# Mutating a minibinder against Tetraselmis POP5

The target is ribonuclease P/MRP protein subunit POP5 from Tetraselmis.

Target sequence: MVRFKNRYLVMELIWKDGKIDYSLDTGHVQTVLRASLEENYGAVALGLALTSLQVKYFDATTNLLIIRCNRSQVEQVWCSATLITQIDNRTVMARLVHLAGTLRCCQEAAVSFHRAASERLPPSLRHRADPNAEAAIMALSR

Starting binder: DLFDELQSVILDIEEKFKELTKALNKFSSVSSDSEEFDEVYDEVLELKYELKELLKEAKEIVEKIEEEIDKKV

Co-folded model of the target and the binder:
């Protein structure tokens, strides 16, 4: 049988205040993303997305975000993520780093982003870069 | 007609989203301490607002098309 094809959005969160919130997790992002999708595209679009839409990964130190969605809704999900303005009353922007058609390509882009973002951390914060992040990214499932 | 209007709004949405994407990429490279940061931040917010208004306009046109189809039933 033909399977639904997934797409992976490798995104960066950019906080206006520049602060790291270590309590923020994938569930927080998932809730806000679903709300944005419903607000901008309606309840039917959200309902159709629920079969494939998942925040697969989020690292609060580097602000690396990975979203999986169905190929047919990738533009709606990408736009809805881009239109997010706040998470937990903190002003945030989201931008696409890379759109991947396979998990493998997604993982390669995410590891590349992680390495670059870790090098940009202030020296005082570099010890907070998760030494297991690359392994966690490579262990993601489809 | 309504289909021509919808097509025009969809093209506007595509263009606006491209502009927003470019502004976000610029925003990602600007230092939070620079005067440029606030300018690009405001540009991103304005583009988000404009894009949301275009999406709302497209939704309204779709509703009008649905009403026209219902009148013919």
């Amino acid at each position: 049988m033909v399977r639904f094809k997934n797409r992976y959005l490798v995104m960066e969160l950019i906080w206006k205040d520049g602060k790291i919130d270590y309590s923020l997790d994938t569930g927080h992002v998932q809730t806000v993303l679903r709300a944005s999708l419903e607000e901008n595209y309606g309840a039917v679009a959200l309902g159709l997305a629920l079969t494939s839409l998942q925040v697969k990964y989020f690292d609060a130190t580097t602000n690396l975000l990975i979203i999986r969605c169905n190929r047919s809704q990738v533009e709606q999900v990408w736009c809805s993520a881009t239109l997010i303005t706040q998470i937990d009353n903190r002003t945030v922007m989201a931008r696409l780093v890379h759109l991947a058609g396979t998990l493998r390509c997604c993982q390669e882009a995410a590891v590349s982003f992680h390495r670059a973002a870790s090098e940009r951390l202030p020296p005082s914060l570099r010890h907070r870069a998760d030494p297991n992040a690359e392994a966690a990214i490579m262990a993601l499932s489809r | 007609d309504l289909f021509d209007e919808l097509q025009s709004v969809i093209l506007d949405i595509e263009e606006k989203f491209k502009e927003l994407t470019k502004a976000l990429n610029k925003f990602s490279s600007v230092s939070s301490d620079s005067e440029e940061f606030d300018e690009v931040y405001d540009e991103v917010l304005e583009l988000k607002y404009e894009l949301k208004e275009l999406l709302k306009e497209a939704k309204e046109i779709v509703e009008k098309i649905e009403e026209e189809i219902d009148k013919k039933v």

Every structure and binding effect described here is a computational prediction, and none has been measured.

## Candidate 1: K59R

K59R, in the binder's second helix, is expected to enhance affinity. The original lysine only grazes target E39 and N40. Arginine donates a hydrogen bond to the N40 backbone and rests against N40 and target Y41. Both side chains are positive, so the gain probably comes from the longer reach and hydrogen-bonding geometry of the guanidinium group. This candidate becomes the incumbent, the best design so far and the basis for further mutations.

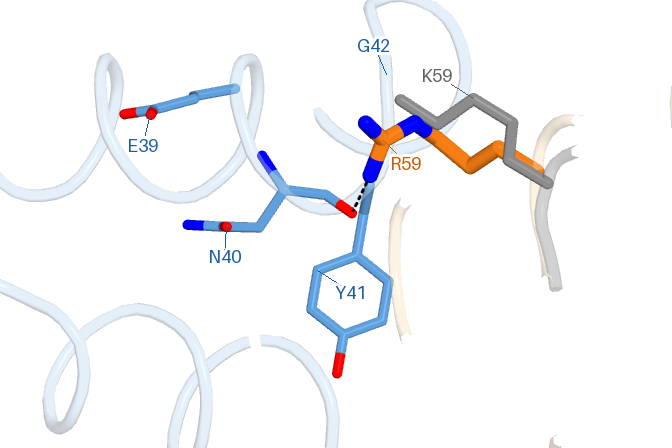
K59R beside target E39, N40, Y41 and G42, with the old side chain gray, the new one orange and target residues blue. The close-ups each come from a single predicted structure, whose polar contacts are dashed; the text follows the consensus of the predictions, so the two can differ.

## Candidate 2: F27H/L55W

Together, F27H/L55W are expected to reduce affinity sharply. In the incumbent, F27 on helix 1 lies against target I14 and M93, while L55 on helix 2 meets target N40 and Y41. The mutant cannot be placed reliably on the target, so there are no new contacts to inspect. Histidine may be too polar for its greasy neighbors, or tryptophan too bulky, but the pair does not reveal which matters. Neither is kept.

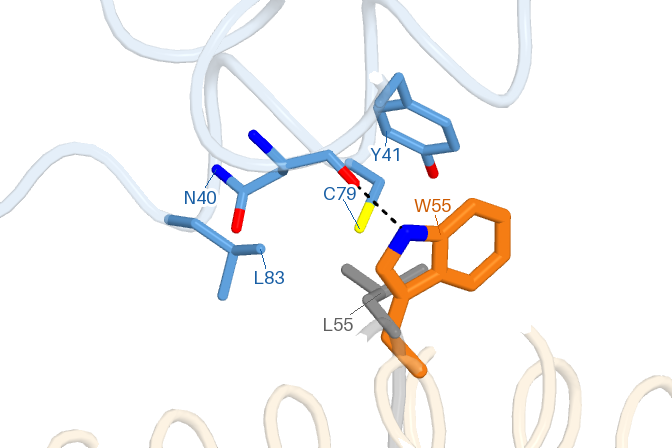
L55W with target N40, Y41, C79 and L83.

## Candidate 3: S32I

With S32I, in a binder loop, expected affinity stays about the same. Serine has no lasting contact with the target, and isoleucine merely skims the stretch from target W15 to G18. Nearby, binder S28 loses its hydrogen bond and packing with target R95. Either these changes offset each other or neither counts for much. The incumbent stays.

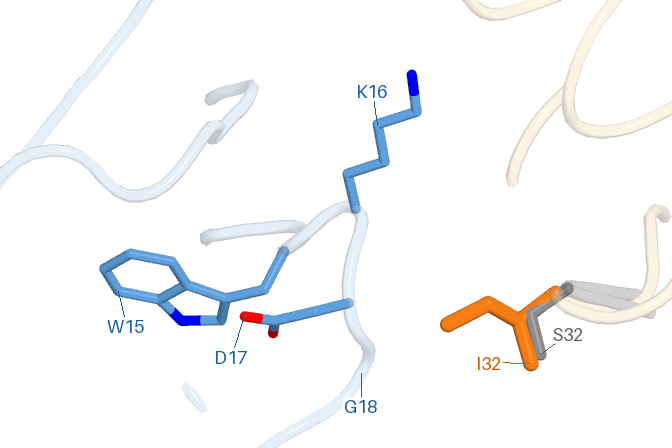
S32I next to target W15, K16, D17 and G18.

## Candidate 4: F27Y/L51R

A large drop in affinity is expected from F27Y/L51R. The incumbent uses F27 to cover target I14 and M93, and L51 on helix 2 to cover target C79 and L83. No dependable pose emerges for the mutant. Both mutations bring polar groups to nonpolar surfaces, a hydroxyl in one case and a full charge in the other. Burying either could be costly, though their effects cannot be separated here. The pair is discarded.

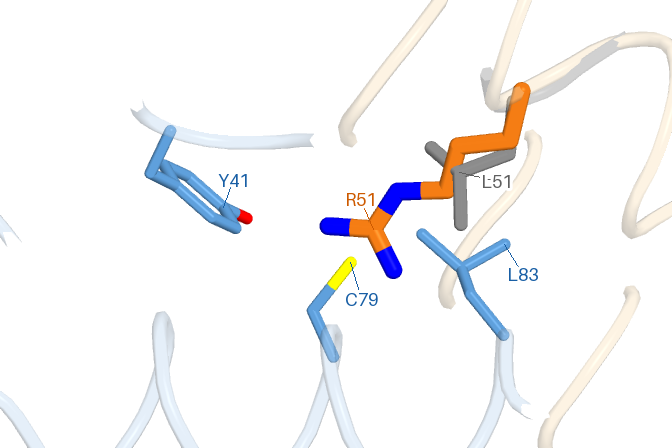
L51R with target Y41, C79 and L83.

## Candidate 5: L51F

L51F alone is expected to reduce affinity greatly. Phenylalanine touches the same target residues as leucine, C79 and L83, and the visible loss lies farther along the helix, where binder R59 leaves target Y41. That hardly explains so large a penalty. One possibility is that a rigid ring fits poorly where the branched leucine sits, in which case being hydrophobic is not enough. L51 is retained.

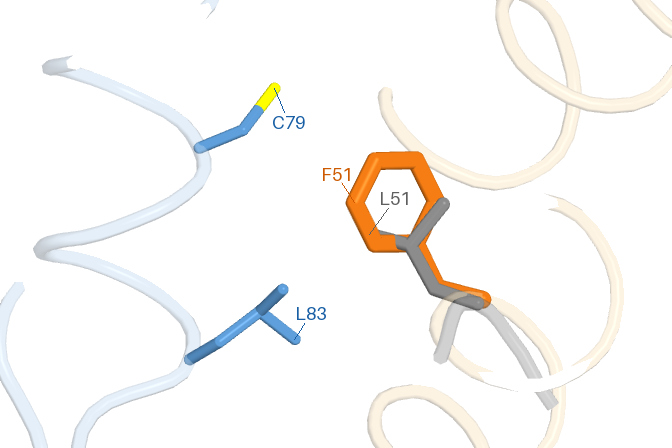
L51F against target C79 and L83.

## Candidate 6: L24F/F27Y

For L24F/F27Y, both in helix 1, the expectation is much weaker affinity. Incumbent L24 and F27 both lean on target M93, with F27 also reaching I14. The mutant's binding mode is too uncertain to read. Enlarging both residues may crowd the methionine. F27Y has now appeared in two unfavorable pairs, which makes it suspect, but its partner could be responsible each time. The incumbent is unchanged.

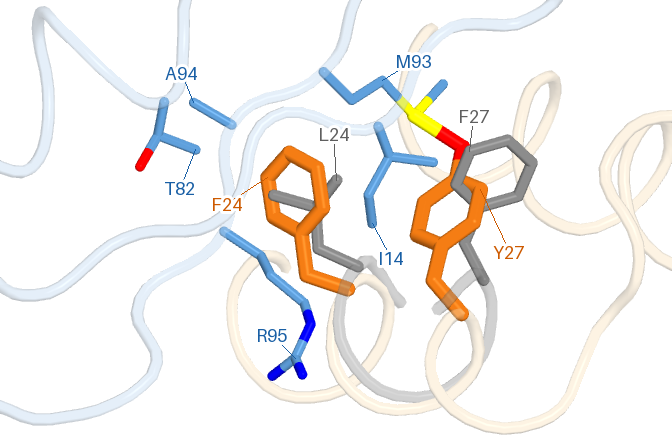
L24F and F27Y with target I14, T82, M93, A94 and R95.

## Candidate 7: R59Y

Replacing the binder's arginine through R59Y is expected to reduce affinity by a wide margin. R59 hydrogen-bonds to the backbone of target N40 and lies along N40 and Y41, whereas tyrosine holds no consistent target contact. Its hydroxyl can donate a hydrogen bond, but the stiff ring presumably cannot deliver it to the right spot, and the positive charge is gone too. Arginine stays.

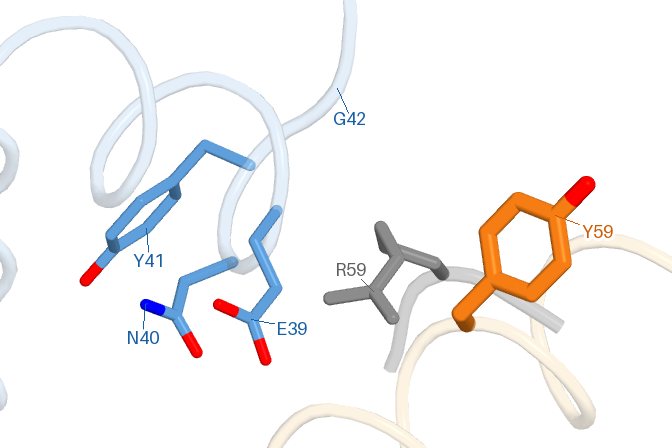
R59Y near target E39, N40, Y41 and G42.

## Candidate 8: K48E/L51Q

K48E/L51Q, both in helix 2, are expected to reduce affinity severely. Binder K48 runs along target L83 and M93 and hydrogen-bonds to the I84 backbone, while L51 covers C79 and L83. The mutant has no trustworthy placement. Glutamate is shorter than lysine and cannot normally donate that bond, and glutamine puts an amide against a nonpolar patch. Either could account for the result, and both are dropped.

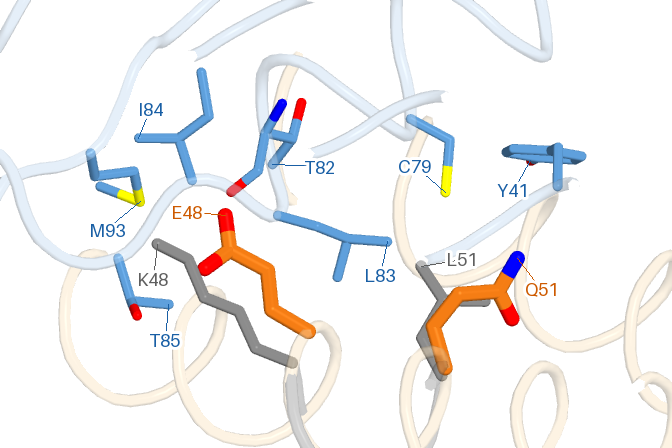
K48E and L51Q with target Y41, C79, T82, L83, I84, T85 and M93.

## Candidate 9: F37I

Affinity is expected to fall with F37I, in helix 2. The phenylalanine rests on target K16, which isoleucine scarcely reaches, and binder L45 also loses target M93. Binder L24 gains contact with target T82, and binder D38 forms a salt bridge with K16, but these evidently do not compensate. A broad ring probably suits the lysine's long aliphatic stem better than a short, branched side chain does. F37 remains.

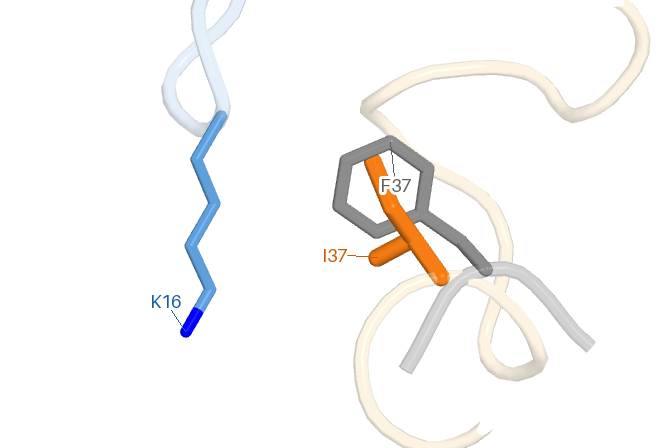
F37I beside target K16.

## Candidate 10: L24E/L51V

The combination L24E/L51V is expected to reduce affinity substantially. Binder position 24 trades target M93 for packing against R95, with no salt bridge despite the opposite charges. Valine at 51 keeps target L83 but no longer reaches C79.

Elsewhere, binder T21 meets target W78, F37 meets I14, and binder Y41 hydrogen-bonds to the V92 backbone, while binder S28 loses R95 and L45 loses M93. Thinner hydrophobic coverage of M93 and C79 plausibly outweighs the additions, although neither mutation can be singled out. The incumbent holds.

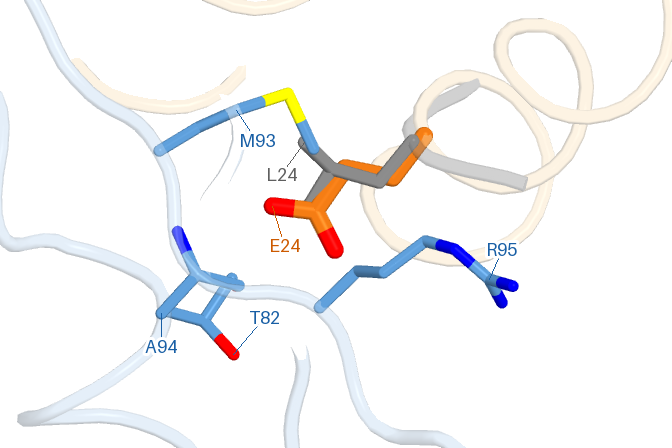
L24E with target T82, M93, A94 and R95.

## Candidate 11: R59H

R59H is expected to reduce affinity, though less drastically than tyrosine at this binder position. Histidine gives up arginine's backbone hydrogen bond to target N40 and its packing on N40 and Y41, and forms nothing stable instead. Given the results for lysine and both rings, the site seems to favor a long, flexible donor, especially arginine. The contacts do not explain why the rings differ. R59 is kept.

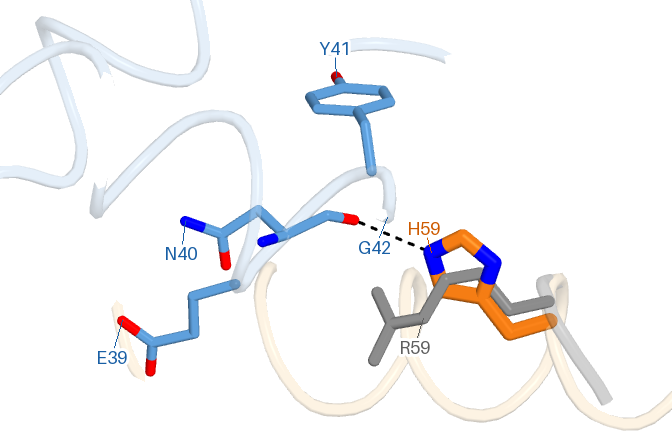
R59H near target E39, N40, Y41 and G42.

## Candidate 12: K52A

Trimming helix 2 with K52A is expected to reduce affinity strongly. The lysine does two jobs: its charged tip forms a salt bridge with target E39, and its stem lies on target L83. Alanine does neither and only brushes N40. This single mutation shows that the side chain matters in the model, without separating the value of its charge from that of its packing. K52 stays.

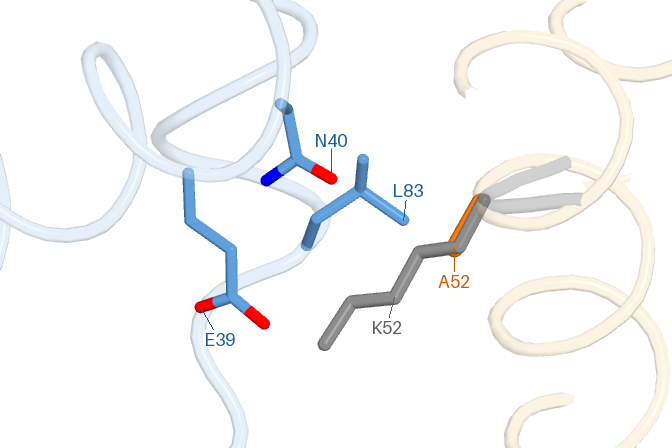
K52A with target E39, N40 and L83.

## Candidate 13: Y41W/K48M

The helix 2 pair Y41W/K48M is expected to enhance affinity. Binder Y41 touches target K16, T91 and M93. Tryptophan keeps these and extends to I14, W15 and V92, spreading across neighboring strands. Methionine at 48 preserves the packing on target L83 and M93 but gives up lysine's hydrogen bond to the I84 backbone. Binder F37 also gains target I14, while S28 loses R95 and R59 loses target Y41.

The larger ring probably buries more surface, and methionine may suit its nonpolar neighbors better than a charged residue does. Neither mutation is tested alone, so the credit belongs to the pair. Both join R59 in the new incumbent.

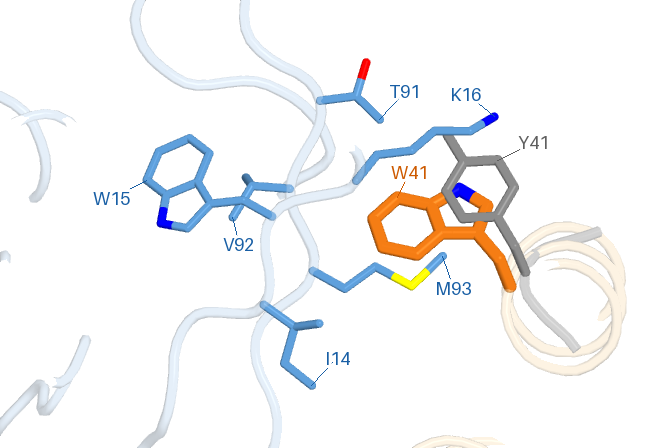
Y41W against target I14, W15, K16, T91, V92 and M93.

## Candidate 14: D1S

No appreciable change in affinity is expected from D1S. Neither aspartate nor serine at the binder's N-terminus makes steady contact with the target, so removing this charge seems to matter little. It is not carried forward.

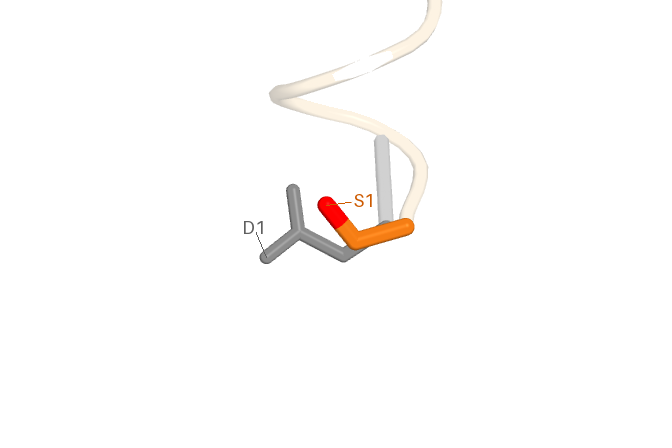
D1S, with no target residue close enough to be drawn.

## Candidate 15: D38N

D38N, in helix 2, leaves expected affinity essentially level. The incumbent's aspartate has no persistent target partner, and asparagine only flirts with target K16. With no stable salt bridge to break in this design, neutralizing the acid apparently costs little and gains little. The incumbent keeps D38.

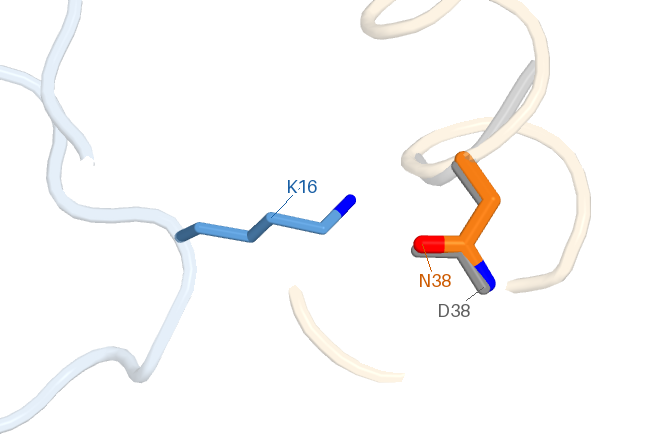
D38N beside target K16.

## Candidate 16: S32I/E43Q

Affinity is expected to remain about the same with S32I/E43Q. In the binder loop, isoleucine now settles against target G18, where serine had no regular contact. Position 43 in helix 2 stays unengaged as either glutamate or glutamine. As in candidate 3, an added touch at this edge brings no clear benefit, and neither mutation is adopted.

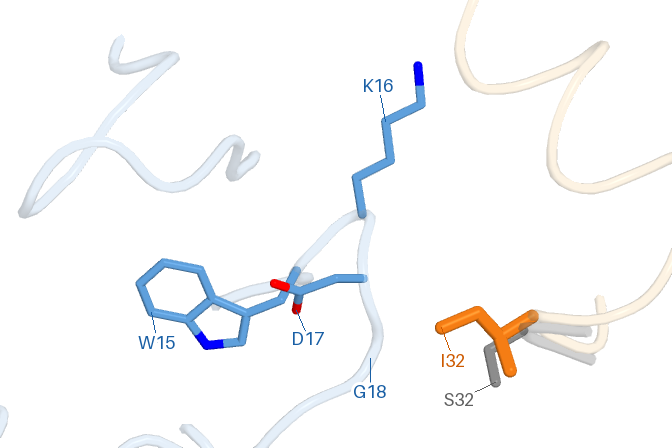
S32I with target W15, K16, D17 and G18.

## The resulting design

The best design overall is candidate 13, carrying Y41W/K48M/K59R. Its affinity is expected to be far higher than the starting binder's, and its interface is modelled with confidence.

Final binder: DLFDELQSVILDIEEKFKELTKALNKFSSVSSDSEEFDEVWDEVLELMYELKELLKEAREIVEKIEEEIDKKV

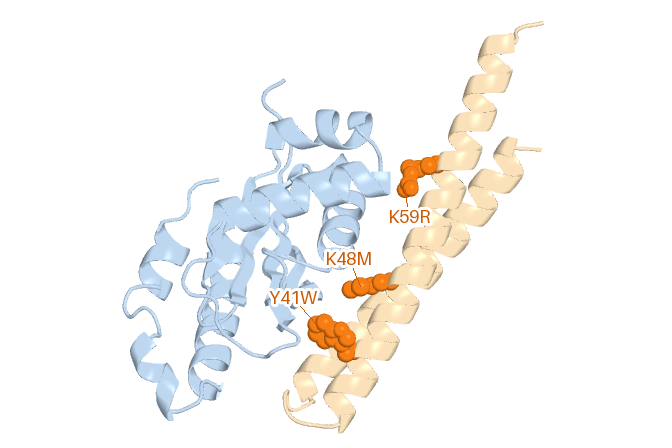
The whole final complex, with the target pale blue, the binder pale orange and the side chains that differ from the start as orange spheres.

## What this target wants from a binder

The predictions favor broad hydrophobic coverage of the target's strands around I14 and M93. Binder L24, F27, V44, L45 and M48 surround M93, while aromatic F37 and W41 reach I14 and K16. Tryptophan at 41 and methionine at 48 are supported as a pair.

On the target's helical surface, the model favors leucine at binder position 51 against C79 and L83, with L55 against N40 and target Y41. Binder F17 covers W78, C79 and T82, L20 adds to T82, and N25 hydrogen-bonds to R95 on the strand, but these three are never mutated, so their importance is untested.

Around target E39 and N40, long positive side chains are preferred: K52 for its salt bridge and packing on L83, and R59, which hydrogen-bonds to the backbones of both E39 and N40 in the final model.

The predictions argue against phenylalanine at binder position 51, isoleucine at 37, alanine at 52, and tyrosine or histidine at 59. They also disfavor the polar or size-changing substitutions tried in the hydrophobic contacts at 24, 27, 51 and 55, though most of that evidence comes from paired mutations. The changes tried at 1, 32, 38 and 43 make little predicted difference.